Designing a minibinder against a Winogradskyella lipocalin

The site on this lipocalin family protein from Winogradskyella poses a problem of mixed chemistry. Phenylalanines and methionines lie among arginines, aspartates and exposed backbone, so a binder has to cover greasy surface while compensating the polar groups it strips of water.

The target sequence is: MLTNNSSKIWKLAKRYNDGYRMNMGDCFLSYRVTYNSNGTTTDNNAQNEDCGDSMEANWSFYTNEKGAYIKLKGEKVKTLMNQDNDYKYFKIESLTDTLLIVSFRHKQFGNKERTIQDYLVPEDVKVEGRNYHN

The starting design, a helical minibinder of 67 residues, is: PDKEFYEKIFNYILKKSGSKEFTKEIIESLKENGPDSVKKLSNEAIFIMKAYGVSRSDLIKEIEKLQ

Predicted complex (target, then binder):
Amino acid sequence: MLTNNSSKIWKLAKRYNDGYRMNMGDCFLSYRVTYNSNGTTTDNNAQNEDCGDSMEANWSFYTNEKGAYIKLKGEKVKTLMNQDNDYKYFKIESLTDTLLIVSFRHKQFGNKERTIQDYLVPEDVKVEGRNYHN
Amino acid sequence: PDKEFYEKIFNYILKKSGSKEFTKEIIESLKENGPDSVKKLSNEAIFIMKAYGVSRSDLIKEIEKLQ
Repeated sequence: MLTNNSSKIWKLAKRYNDGYRMNMGDCFLSYRVTYNSNGTTTDNNAQNEDCGDSMEANWSFYTNEKGAYIKLKGEKVKTLMNQDNDYKYFKIESLTDTLLIVSFRHKQFGNKERTIQDYLVPEDVKVEGRNYHN
Repeated sequence: PDKEFYEKIFNYILKKSGSKEFTKEIIESLKENGPDSVKKLSNEAIFIMKAYGVSRSDLIKEIEKLQ
């Protein structure tokens, strides 16, 4: 499902920030992330103007009593997420062949921690209203 | 930086974003972490700023102009 047994490209369909639907700016609309069955993941941020550097990390599934997670690990997790740890857990709320919903905690501009919920679909799936602006 | 600096940055971000709440959040972060903290923003913060019409590169230039 996540890698299509080799490599799979996902795009951001929508994001909620503490339950509020976020505007889909250029960085969100152009964002593509690839998950590979060999345990690596990369994204295209550096190819998009003023969207930050590209993530490069190892990924794995992690499961505990609270649920299932995608774990990212690598030095760029520290720098690109501006955190001390070189790992981050993304809780899997849904994973099908056509939908990935993850949630995670993030300090938006330093001190205020928010819950981010991302809806991702395969690159070739059409999303109506994807360029939402309020 | 002084009060006038932060007032000018507030007005710049407010004009670009149209959001008082978003502008307040950025200004509070700059006051707490210093103006140079804009150079160390996470990718998520950069995405959010861009969604509000505020590019990090242009904000850096505006901060440097006012210092």

Every structure and effect described here is computed, and none is measured.

At the outset, binder helix 4 supplies most of the contacts, from N43 to A51. Binder helix 2 joins it around target F109, and S57 on helix 5 reaches target D50. Each trial mutates the best design so far, which I call the template.

In trial 1, introducing I26V/F47H is a predicted improvement for binding. On helix 2, valine still touches target F109, as isoleucine did. On helix 4, histidine keeps the phenylalanine's packing against target C27, F28 and C51, gives up Y31, and adds hydrogen bonds to target N45 and the C51 backbone. Meanwhile, binder I48 slips off target F109. A ring that can both pack and hydrogen-bond plausibly suits this partly polar patch, though the credit cannot be divided. Both mutations enter the template.

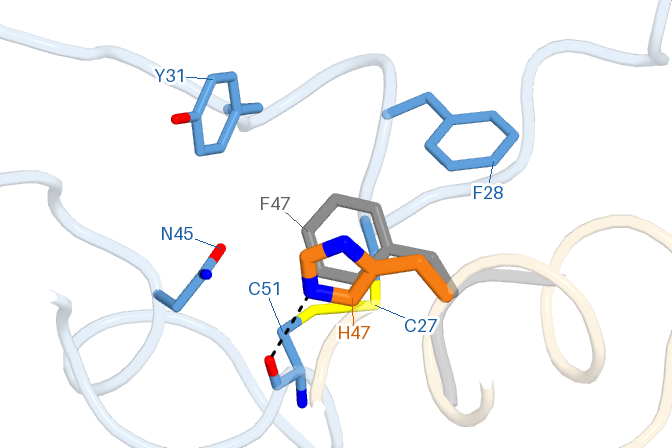
F47H is shown beside target C27, F28, Y31, N45 and C51, with the old side chain gray, the new one orange and target residues blue. Here and below, any dashes link polar atoms that lie close in one sampled model; the text goes by what most predictions agree on, which may be fewer bonds.

Swapped into the template in trial 2, M49L does not appreciably alter predicted binding. Either side chain rests on target F109 from helix 4, so one hydrophobe seems to stand in for the other. Binder S55 gains a hydrogen bond to target D50 without evident benefit, and the template keeps methionine.

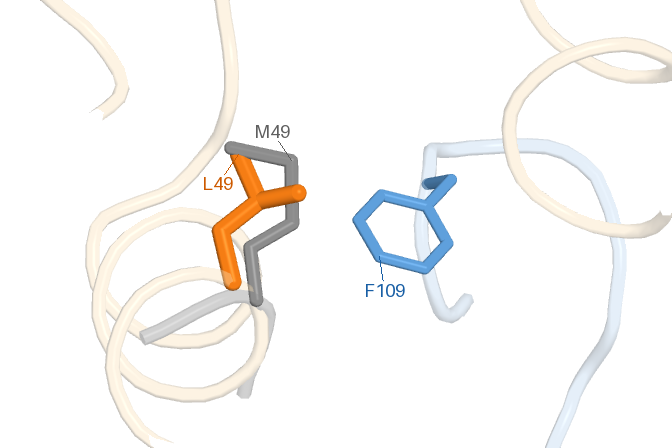
M49L is shown next to target F109.

With V26K engineered into the binder in trial 3, the target is expected to find it a far looser partner. The variant cannot be placed reliably, so its contacts are unknown. Valine lay against target F109, and I suspect that a long, charged side chain is hard to bury beside that ring. V26 stays.

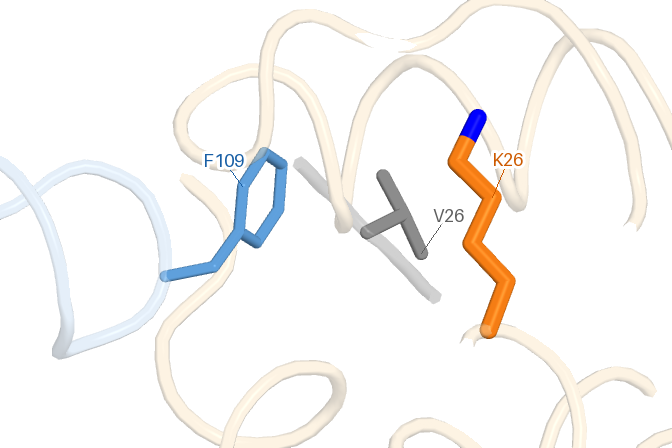
V26K is shown near target F109, with the variant laid onto the template's pose.

Under M49E, in trial 4, predicted affinity goes down. Glutamate still reaches target F109, but it brings a carboxylate where methionine offered nonpolar surface. The likely cost is desolvating that charge, which fits the tolerance for leucine here. The mutation is dropped.

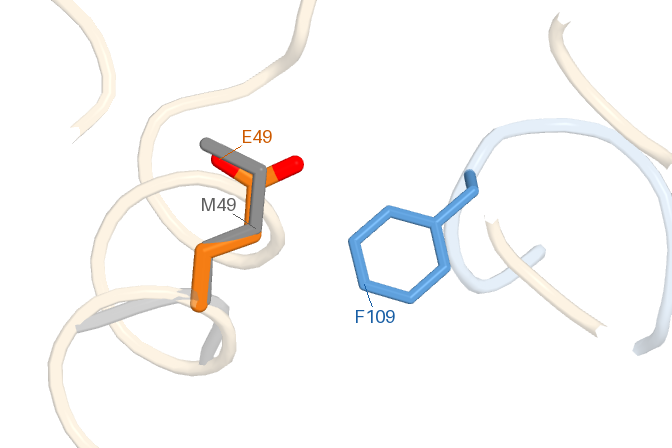
M49E is shown beside target F109.

In trial 5, the N43G/I46N variant is predicted to perform far worse than the template, and it yields no trustworthy binding geometry. In the template, N43 starts helix 4 and hydrogen-bonds to the backbone of target D53 and L80, while binder I46 covers target C51. Glycine may loosen the helix start and asparagine may spoil the packing, but their effects cannot be separated. Neither is kept.

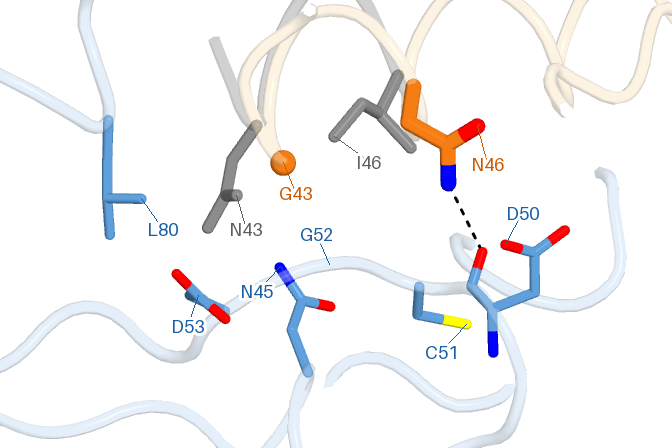
N43G/I46N is shown with target N45, D50, C51, G52, D53 and L80.

For E25D/E44K, trial 6, the computed verdict is greatly weakened binding. On helix 2, the shorter aspartate retains the salt bridge to target R114 but loses touch with Q108 and F109. On helix 4, lysine replaces a salt bridge to target R15 with a positive charge close to that arginine. Repulsion is the natural suspect, although the aspartate may contribute. Both glutamates stay.

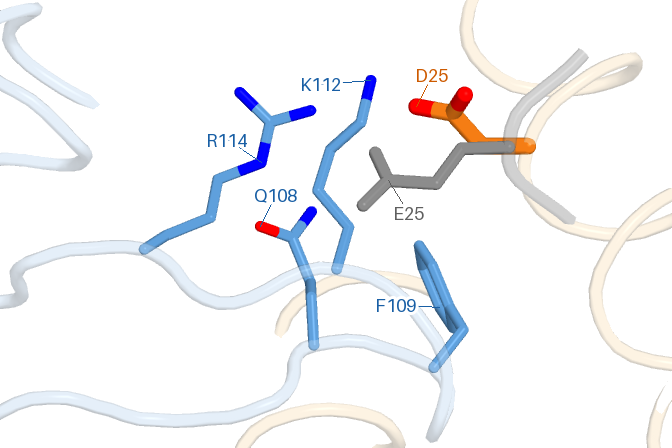
E25D is shown with target Q108, F109, K112 and R114.

Introduced in trial 7, N43D is a large setback for predicted binding. The contacts do not explain it: aspartate keeps the bonds to target D53 and L80, adds one to target N45 and touches G52. Perhaps a negative charge is unwelcome beside the loop carrying target E49, D50 and D53. The template retains asparagine.

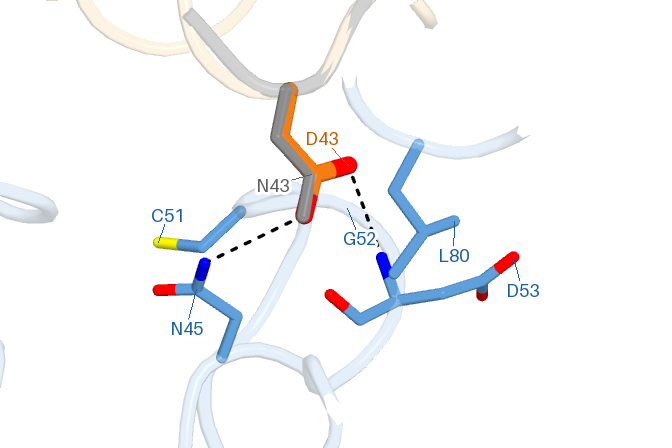
N43D is shown among target N45, C51, G52, D53 and L80.

Swapping K50F into helix 4 in trial 8 impairs modelled binding. Lysine lies along target C27 and hydrogen-bonds to the backbone of target E49. Phenylalanine contacts target D26 and C27 but forfeits that bond, along with a positive charge that probably suits these acidic surroundings. K50 remains.

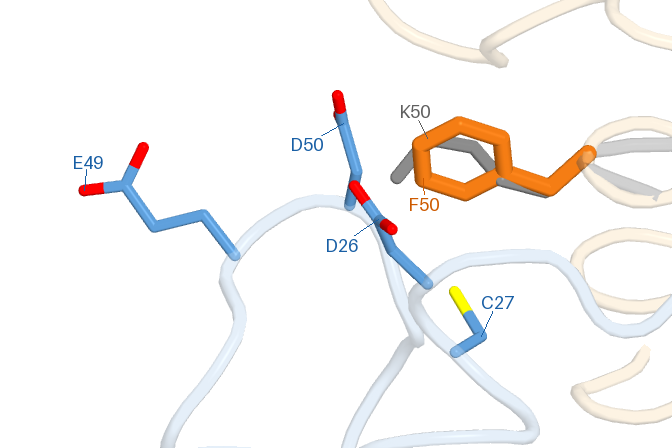
K50F is shown with target D26, C27, E49 and D50.

With F22L/S57K, in trial 9, the target is expected to find the binder an essentially unchanged partner. Leucine takes over the contact with target F109, and lysine lies against target D50 where serine made a hydrogen bond. Binder E25 loses its bond to target Q108 and its packing on F109, and binder E44 leaves target F104. These changes are either minor or offsetting, and the template stands.

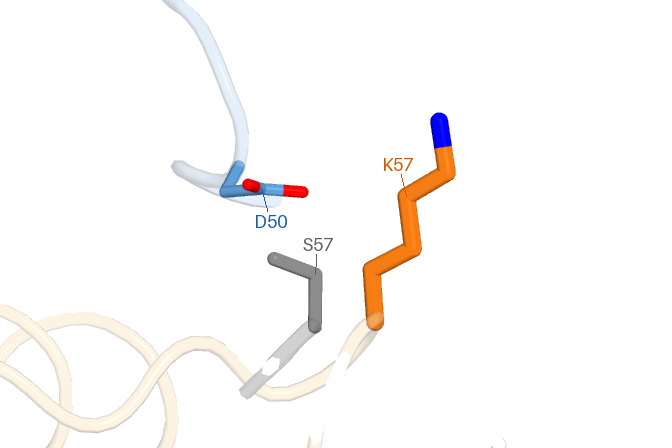
S57K is shown beside target D50.

Under I48M, in trial 10, predicted affinity goes up. Isoleucine on helix 4 touches target M22 and Q108; methionine keeps both and also reaches F109. Its longer, more flexible chain probably fits the space better. Nearby, binder A45 gains contact with target Q108 and the binder S57 backbone bonds to target D50, while hydrogen bonds from binder E25 to target Q108 and binder H47 to target N45 disappear. M48 joins the template.

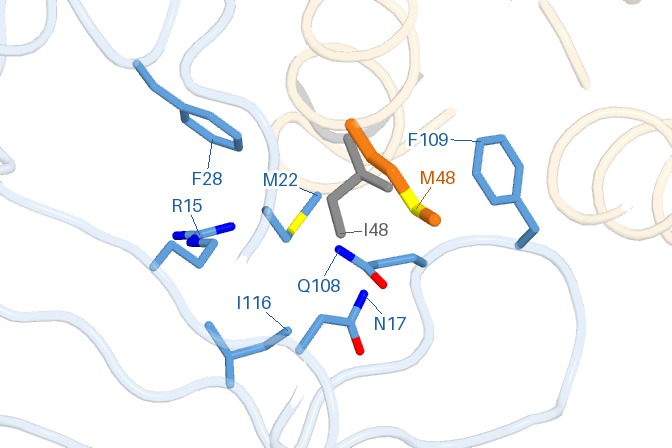
I48M is shown among target residues including M22, Q108 and F109.

In trial 11, the E44M variant is predicted to perform far worse than the template. Methionine nestles against target R15, F104, H106 and I116, but it cannot make glutamate's salt bridge to R15. Binder M48 also loses target F109, although binder S42 and H47 gain hydrogen bonds. Together with trial 6, this suggests that broader packing cannot replace the charge pair. E44 stays.

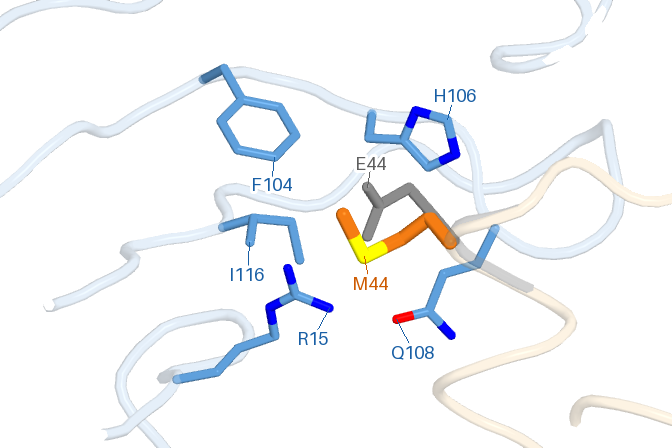
E44M is shown with target R15, F104, H106, Q108 and I116.

For E32K, trial 12, the computed verdict is about unchanged. Glutamate on helix 2 hydrogen-bonds to target N111, whereas lysine only grazes G110 and N111. Tolerance of a charge reversal suggests a peripheral position that contributes little. The mutation is not carried forward.

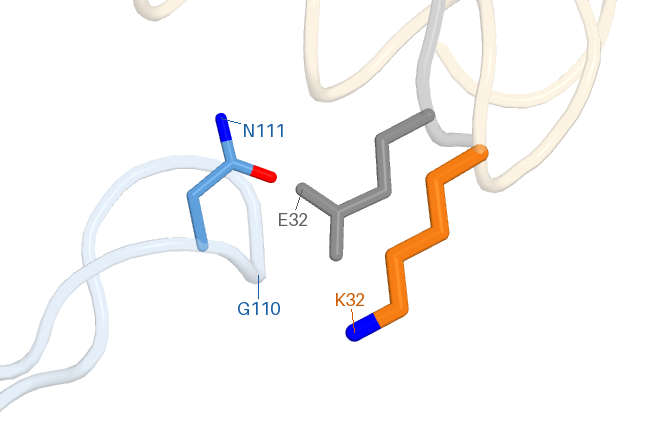
E32K is shown near target G110 and N111.

Introduced into helix 4 in trial 13, A45D is a predicted improvement. Aspartate preserves alanine's packing against target Q108 and F109 and adds hydrogen bonds to target H106 and the F109 backbone. Binder E25 also regains contact with target Q108. Alanine apparently leaves room that a larger side chain can use, and D45 enters the template.

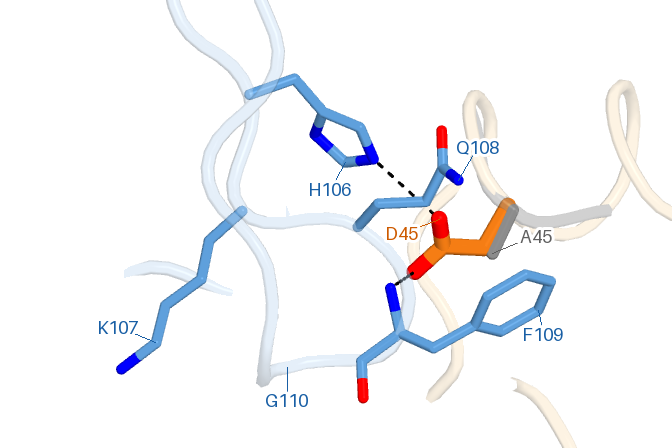
A45D is shown along target H106, K107, Q108, F109 and G110.

Swapped into that template in trial 14, D45L/M49L boosts predicted binding. Binder L45 surrenders the aspartate's hydrogen bonds but still lies against target Q108 and F109, and binder L49 keeps its predecessor's contact with F109. Binder E25 and S29 trade their hydrogen bonds to target Q108 and F109 for the G110 backbone, and binder S42 bonds to target H106. Since M49L alone was neutral, I lean toward nonpolar packing by L45 as the cause, though that test used an earlier template. Both leucines are kept.

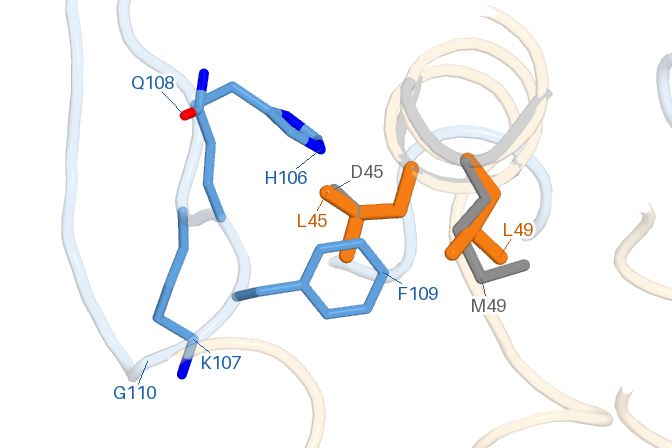
D45L/M49L is shown against target H106 through G110.

With V26I/S29N engineered into helix 2 in trial 15, the target is expected to find a far looser partner. Isoleucine still touches target F109, and asparagine joins it there while keeping serine's bond to G110. Binder E25, however, loses its packing on target F109 and its backbone bond to G110. New links from binder E28 to target K112 and binder E32 to target N111 evidently do not compensate. The larger side chains may crowd this corner, but neither is tested alone, and both are dropped.

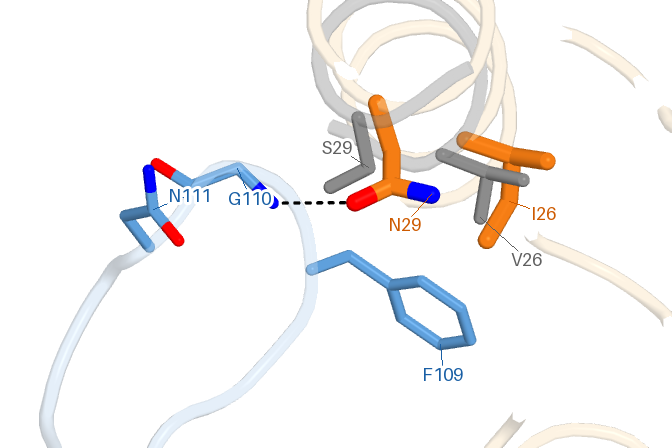
V26I/S29N is shown with target F109, G110 and N111.

Under V26T/H47F, in trial 16, predicted affinity falls sharply, and no dependable pose emerges. Threonine would put a hydroxyl beside target F109, and phenylalanine cannot make histidine's bonds to target N45 and C51. The starting design docked with F47, so I suspect the threonine or the combination. The template is unchanged.

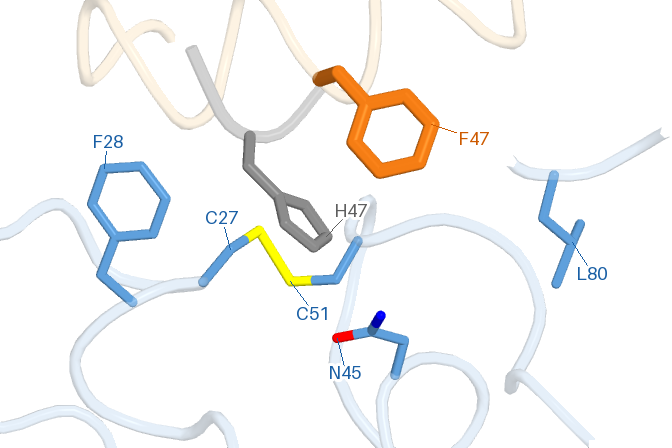
H47F is shown near target C27, F28, N45, C51 and L80, with the variant laid onto the template's pose.

The best design overall comes from trial 14 and carries I26V/A45L/F47H/I48M/M49L relative to the start. It is predicted to bind far better than the starting design, with a confidently modelled interface.

Its sequence is: PDKEFYEKIFNYILKKSGSKEFTKEVIESLKENGPDSVKKLSNELIHMLKAYGVSRSDLIKEIEKLQ

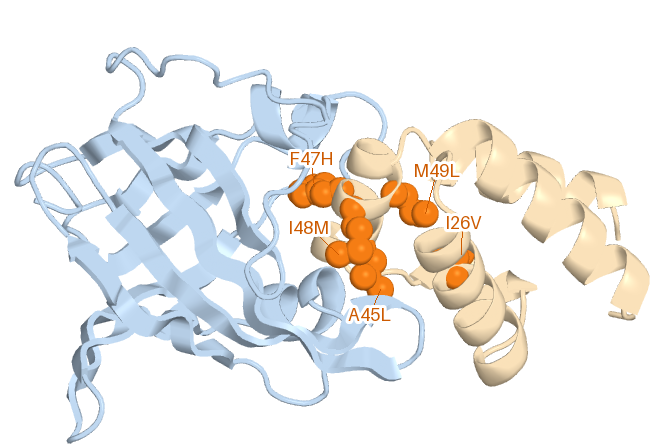
The final complex is shown with the target pale blue, the binder pale orange and side chains that differ from the start as orange spheres.

The predictions favor a binder that surrounds target F109 with nonpolar side chains at positions 22, 26, 45, 48 and 49. The preferred combination has compact valine at 26, leucines at 45 and 49, and methionine at 48 reaching across to target M22. Aspartate also serves at 45, where it finds hydrogen-bond partners.

Around that core, the models favor matched polar groups: binder E44 against target R15, binder E25 against target R114, and binder H47 bonding to target N45 and C51. Along the target's acidic loop, they prefer neutral asparagine at binder position 43 and lysine at 50, while position 32 appears forgiving. They argue against lysine at 26, an acid at 43 or 49, and losing the acid at 44. Less certainly, because the mutations came in pairs, they also disfavor extra bulk at 26 and 29 and polar replacements for binder V26 or I46.